The target is an ACT domain-containing protein from a freshwater metagenome.

Target sequence: MRSIGEAKTSYYLNLKVSDESGVLAAISNEFAKHDVSIQAVRQDGEGDAASLIIRTHEAPESRLRATVEALESMTAVREVLGVMRVEGAGA

Starting minibinder sequence: SRSWEVEIGDPKIIVIFFNLVKGLSKDELEEAKEELREVLKEMAESPEYKSERTAFIIVMLNHFIFLVNQVLEEKEQ

Co-folded model of the target and the binder:
């Protein structure tokens, strides 16, 4: 029986990021390194900080977790405000 | 503008790209992946990429890299 880490799900991420050019490209490169595709991105920006909300395509949860851990170590990502698993919900 | 949104939804460009890359060798796919990732890295380091249009291209590049990896996984079976 496979572990939970191999089950496919998608994540909704809420990140507090610097509101500067280049931040999304850096984050997207981290997703690409872990073979996770981005389905949608929304940014609500305010001055020197912004909320970046990312919905991923389905991926093995182990890859999603690794991506979040890598994001947490990025200087451009000030904080991972929330991670939510989204399954079968449509949207 | 302080707020923007981008979404990848249309599968036709995905299918076209997928069909194109399926004809590449494993070595060519690995090289394409590295080149696409280099573009993302350059965009991350360059201040000239500031607009919502850049965001759409960035998200599309991420998706293309994902598709290349899908084809590589299929060839390694």
């Amino acid at each position: 029986m496979r572990s939970i880490g191999e089950a496919k799900t998608s994540y909704y991420l809420n990140l507090k990021v610097s509101d500067e050019s280049g931040v999304l490209a850096a984050i997207s490169n981290e997703f690409a390194k872990h073979d996770v595709s981005i389905q949608a991105v929304r940014q609500d920006g305010e001055g020197d900080a912004a909320s970046l909300i990312i919905r991923t395509h389905e991926a093995p949860e182990s890859r999603l977790r690794a991506t979040v851990e890598a994001l947490e170590s990025m200087t451009a990502v000030r904080e991972v405000l929330g991670v939510m698993r989204v399954e079968g919900a449509g949207a | 503008s302080r707020s923007w949104e981008v979404e990848i939804g249309d599968p036709k460009i995905i299918v076209i790209f997928f069909n194109l890359v399926k004809g590449l060798s494993k070595d060519e796919l690995e090289e394409a992946k590295e080149e696409l990732r280099e573009v993302l890295k350059e965009m991350a380091e360059s201040p000239e990429y500031k607009s919502e249009r850049t965001a759409f291209i960035i998200v599309m590049l991420n998706h293309f890299i994902f598709l290349v990896n899908q084809v590589l996984e299929e060839k390694e079976q």

All structures and binding effects here come from computation, not measurement.

Should we expect E7L to boost binding? No, expect a decline. The binder's loop residue E7 rests against the target's A40, and with leucine there is no reliable model of the complex. A neighboring alanine is apparently not reason enough to go hydrophobic. The starting sequence remains our working design, which changes only when a candidate beats it.

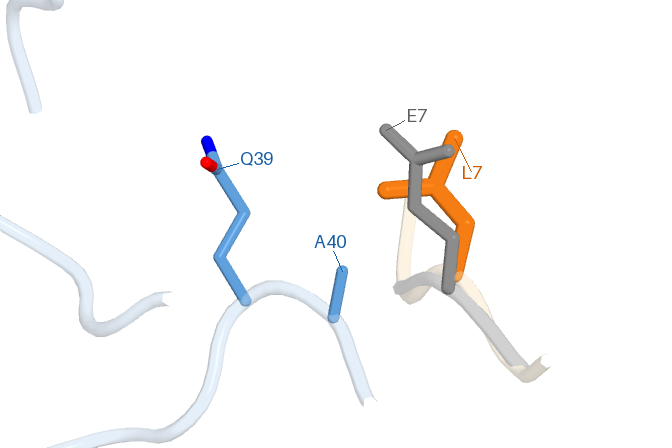
E7L beside target Q39 and A40, with the old side chain in gray, the new one in orange and target residues in blue. Throughout, dashed lines are the polar contacts of just the one model drawn; some don't hold up in repeat predictions, and the text doesn't count them.

If R2Y were the only difference from the working design, would binding stay the same? No, it is predicted to decrease. The binder's R2 only grazes target Q43, G45 and E46, yet tyrosine leaves the docking uncertain. Such light contacts do not explain the loss.

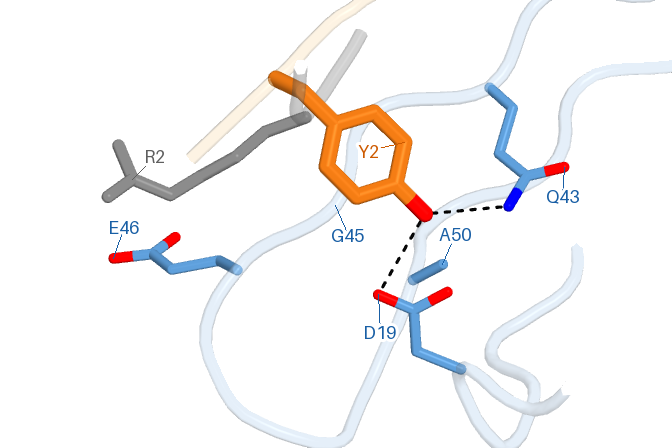
R2Y near target D19, Q43, G45 and E46.

Does N69K improve binding to the target? No, it makes predicted binding worse. N69, in the binder's third helix, hydrogen-bonds to target D35. Lysine might seem a natural partner for aspartate, but this candidate finds no convincing placement. Perhaps the short amide fits where a long side chain overshoots.

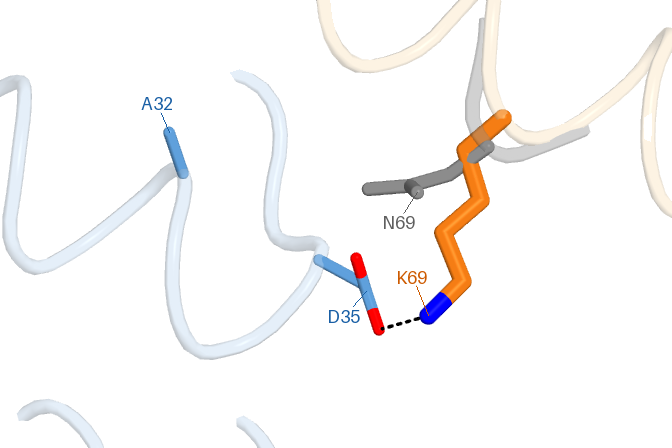
N69K with target A32 and D35.

What is the expected affinity change for E7P+L40N? A large decrease. The binder's E7 lies against target A40, and L40, in its second helix, against target S28 and N29. After mutation, no clear binding mode emerges. Proline may distort the loop, and asparagine gives up nonpolar packing, but this candidate cannot separate the two effects.

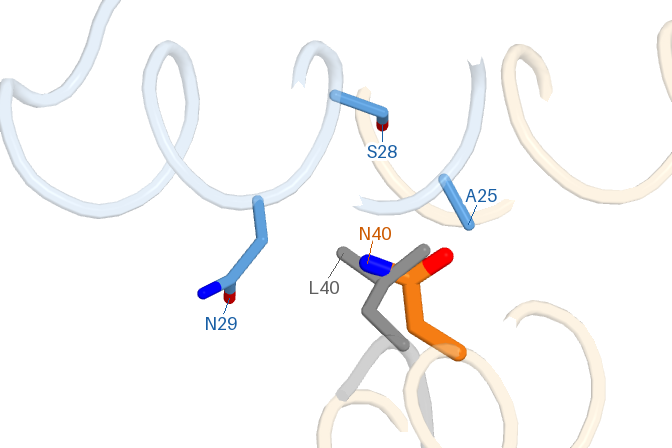
L40N with target A25, S28 and N29.

Should we expect a boost from M43Y+K50R? No, a decline is predicted. The binder's M43 brushes target G22 and A25, while its K50 leans on target S21. Both replacements are bulkier, and the complex becomes uncertain. Crowding is plausible, though either mutation could be responsible.

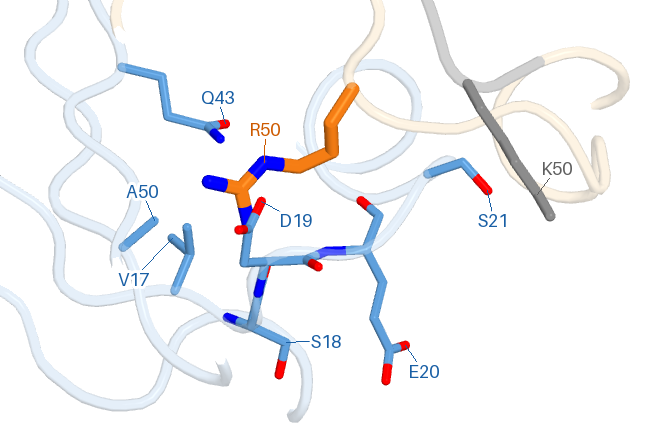
K50R, overlaid on the earlier design's pose, near target D19, E20, S21 and Q43.

If only R37G+A44L were changed, would binding hold steady? No, modelled binding would fall. In the binder's second helix, R37 skims target N29, A32 and K33, and A44 sits against target A25 and A26. The candidate cannot be placed reliably. Glycine may loosen the helix, or leucine may be too large for the space facing those alanines.

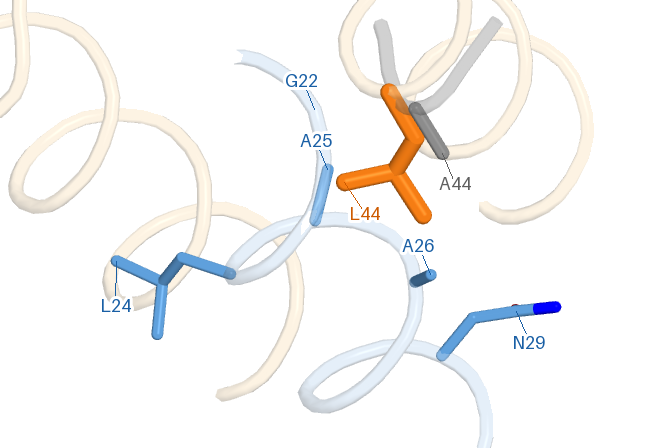
A44L, overlaid on the earlier design's pose, with target A25, A26 and N29.

Does K50N improve binding? Yes, it is predicted to. The binder's lysine presses against target S21, whereas the shorter asparagine hardly reaches it, so added contact does not explain the gain. This loop may simply accommodate a compact, neutral side chain more easily. K50N joins the working design.

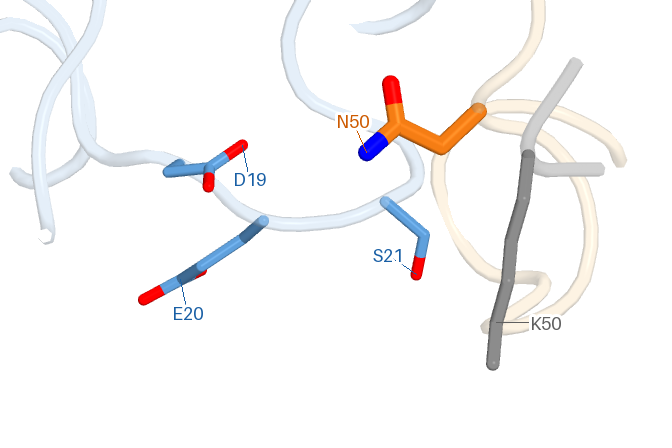
K50N beside target D19, E20 and S21.

What affinity change should we expect for Q70M? A decrease. Q70, in the binder's third helix, lightly touches target D35, and methionine makes no lasting contact at all. Elsewhere, binder R37 gains a hydrogen bond to the backbone of target A32, which evidently does not compensate. A hydrophobic side chain with no partner probably offers little at this polar edge.

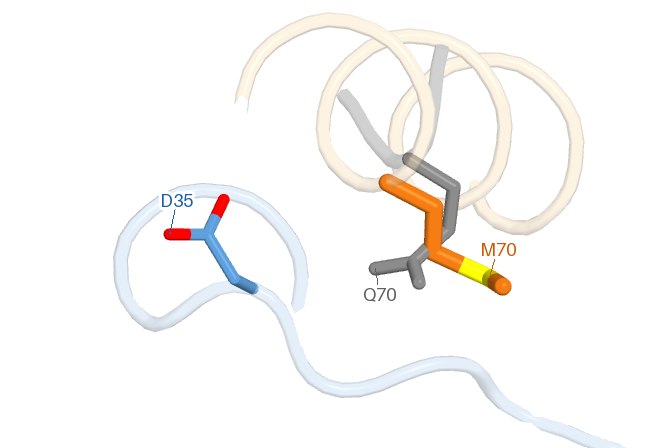
Q70M near target D35.

Should we expect A55V to strengthen binding? No, expect a steep decline. A55, also in the binder's third helix, just reaches target L24. Valine could in principle deepen that contact, but no dependable complex results. Its branched side chain may crowd the site, and it is less suited to a helix than alanine.

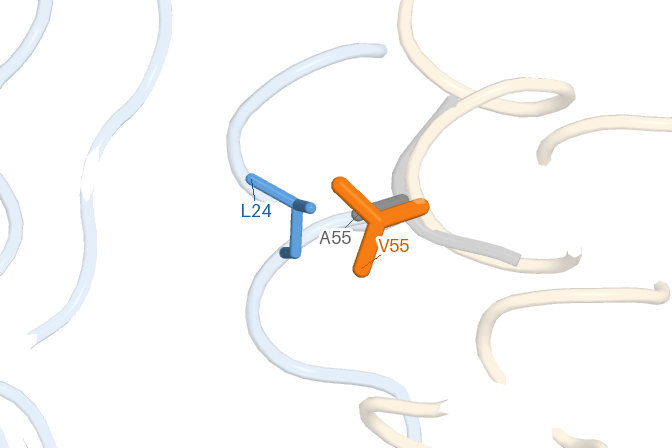
A55V next to target L24.

If S3N+Y49D were the only difference, would binding remain the same? No, it is predicted to increase greatly. The binder's S3 hydrogen-bonds to target D44, while N3 bonds to the backbone of target G45 instead. The binder's Y49 grazes target S21 and G22, and D49 grazes only S21. Nearby, binder P47 now nestles against both, and binder N50 gains a hydrogen bond to target Q43. Removing the ring may let this loop settle, but neither mutation can take the credit alone. Both enter the working design.

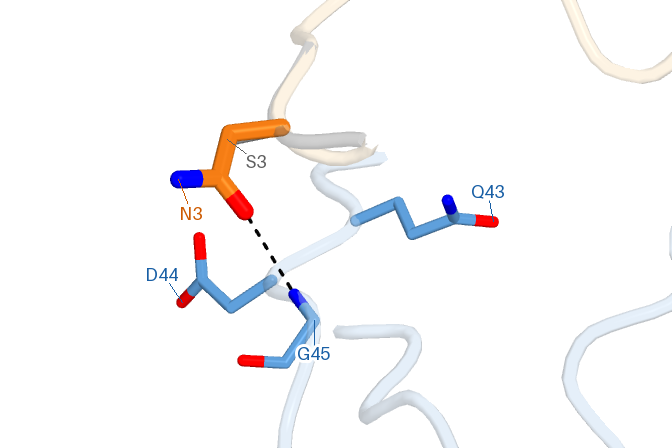
S3N with target Q43, D44 and G45.

Does R2E improve binding? No, the computed effect is roughly neutral. By now the binder's R2 forms a salt bridge with target D19, lies against G45 and hydrogen-bonds to the backbone of G47 and A49. Glutamate keeps only a backbone hydrogen bond to target Q43. Arginine's side-chain contacts therefore seem dispensable, although the earlier tyrosine warns that not every replacement is tolerated. The working design keeps R2.

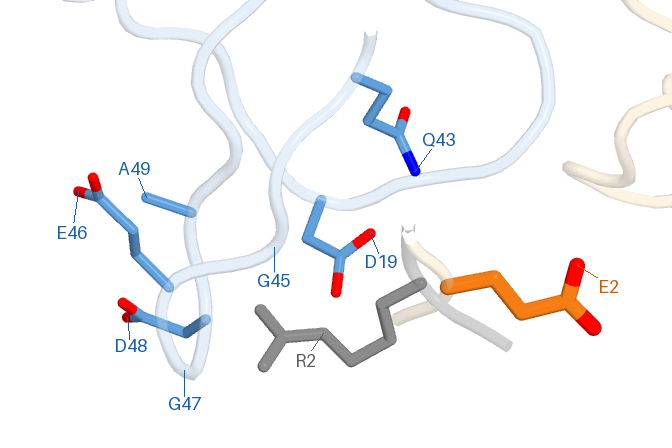
R2E among target D19, Q43, G45, G47 and A49.

What is the expected affinity change for A44S? A decrease. Both alanine and serine sit against target A25 and A26, so the contacts alone do not explain it. A hydroxyl facing methyl groups may lose water without gaining a partner.

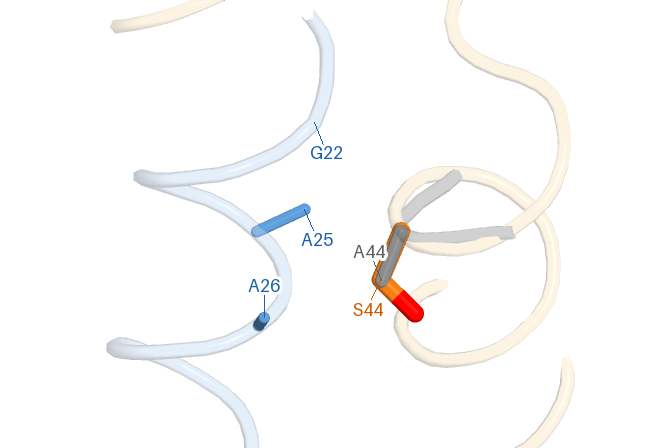
A44S facing target G22, A25 and A26.

Should we expect N50Q to boost binding? No, expect a large drop. The binder's N50 hydrogen-bonds to target Q43 and, through its backbone, to target S21. Glutamine trades these for a bond to the backbone of target E20 and packing against S21. The amide is the same, but one extra methylene apparently puts it in a less useful place.

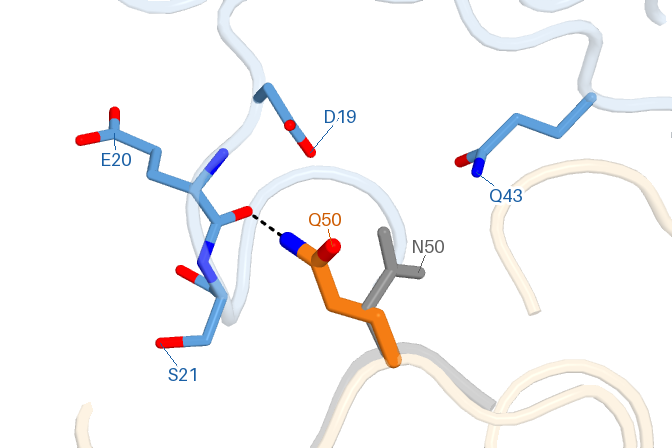
N50Q with target E20, S21 and Q43.

If E7P alone distinguished a candidate from the working design, would binding be unchanged? No, predicted binding would fall sharply. The binder's E7 now pairs with target R55 in a salt bridge while still touching A40. With proline, the binding arrangement is unresolved. Proline removes the charge and restricts the backbone just after the binder's first strand, and both may matter. Here it is damaging even without L40N.

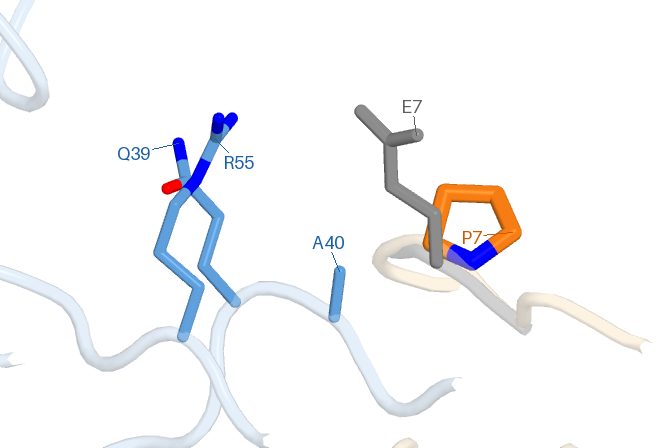
E7P near target Q39, A40 and R55.

Does E5P improve binding? No, it makes modelled binding far worse. The binder's E5 lies against target R42, and its neighbors W4 and V6 pair backbone to backbone with target Q43 and V41. The proline candidate has no trustworthy docked structure. Lacking a backbone NH and fitting poorly in a sheet, proline probably disrupts this strand.

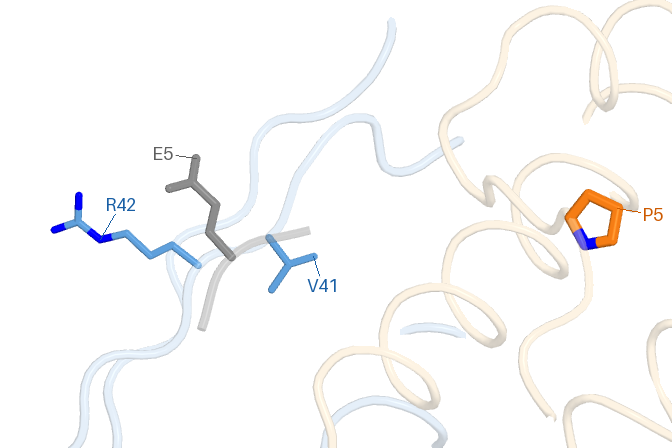
E5P, overlaid on the earlier design's pose, beside target V41 and R42.

What affinity change is expected for N3Q+E5K? A large decrease. The binder's Q3 loses the bond that N3 makes to the backbone of target G45, and only skims Q43, D44 and G45. Its K5 still lies against target R42, now putting like charges together. Binder R2 also lets go of target G45 and G47. Extra length, repulsion or both could account for the result.

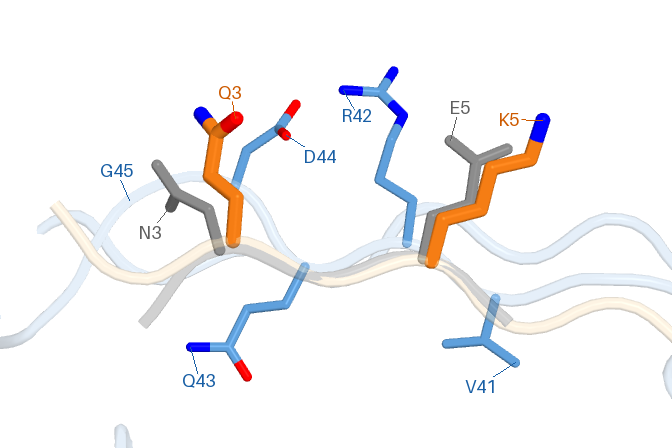
N3Q+E5K along target V41, R42, Q43, D44 and G45.

Should we expect N62F to boost binding? Yes, a boost is predicted. N62, in the binder's third helix, hydrogen-bonds to the backbone of target S28, V36 and I38. Phenylalanine instead fits against target S28, F31, A32, V36, S37 and I38, with a backbone hydrogen bond to S37. Covering this largely nonpolar patch seems to outweigh the lost bonds.

Other contacts shift too. Binder W4 gains packing with target R42, binder L40 with target A32, and binder K33 forms a salt bridge with target D35. Binder R2 releases target G45 and G47, and binder I8 loses its backbone pairing with target Q39. N62F is kept.

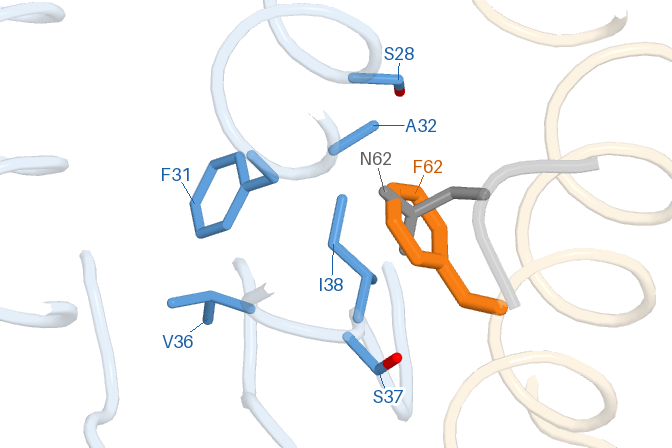
N62F amid target S28, F31, A32, V36, S37 and I38.

The best design overall carries S3N+Y49D+K50N+N62F and is predicted to bind far better than the start.

Final sequence: SRNWEVEIGDPKIIVIFFNLVKGLSKDELEEAKEELREVLKEMAESPEDNSERTAFIIVMLFHFIFLVNQVLEEKEQ

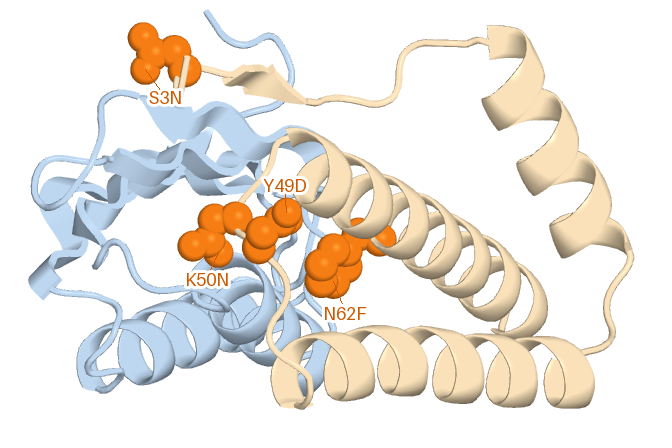
The whole final complex, with the target in pale blue, the binder in pale orange and side chains that differ from the start as orange spheres.

So what does this target want from a binder? The predictions favor an unbroken strand in which binder W4 and V6 pair with target Q43 and V41. Around that pairing, they favor glutamates at binder positions 5 and 7, facing target R42 and R55. Asparagine appears to suit position 3, and aspartate position 49, though neither is tested alone. Binder position 50 does best with a short amide, which in the final model bonds to the backbone of target E20, V23 and L24.

On the binder's helices, the predictions favor an aromatic ring at 62 over the patch around target F31 and I38, alanines at 44 and 55 facing target A25 and L24 respectively, and asparagine at 69 for target D35. Binder L40 and I58 supply further nonpolar packing.

The predictions argue against proline in or beside the strand, added bulk or polarity at the close-fitting alanines, a longer amide at 50, lysine at 69, tyrosine at 2, and hydrophobic replacements at the polar positions 7 and 70.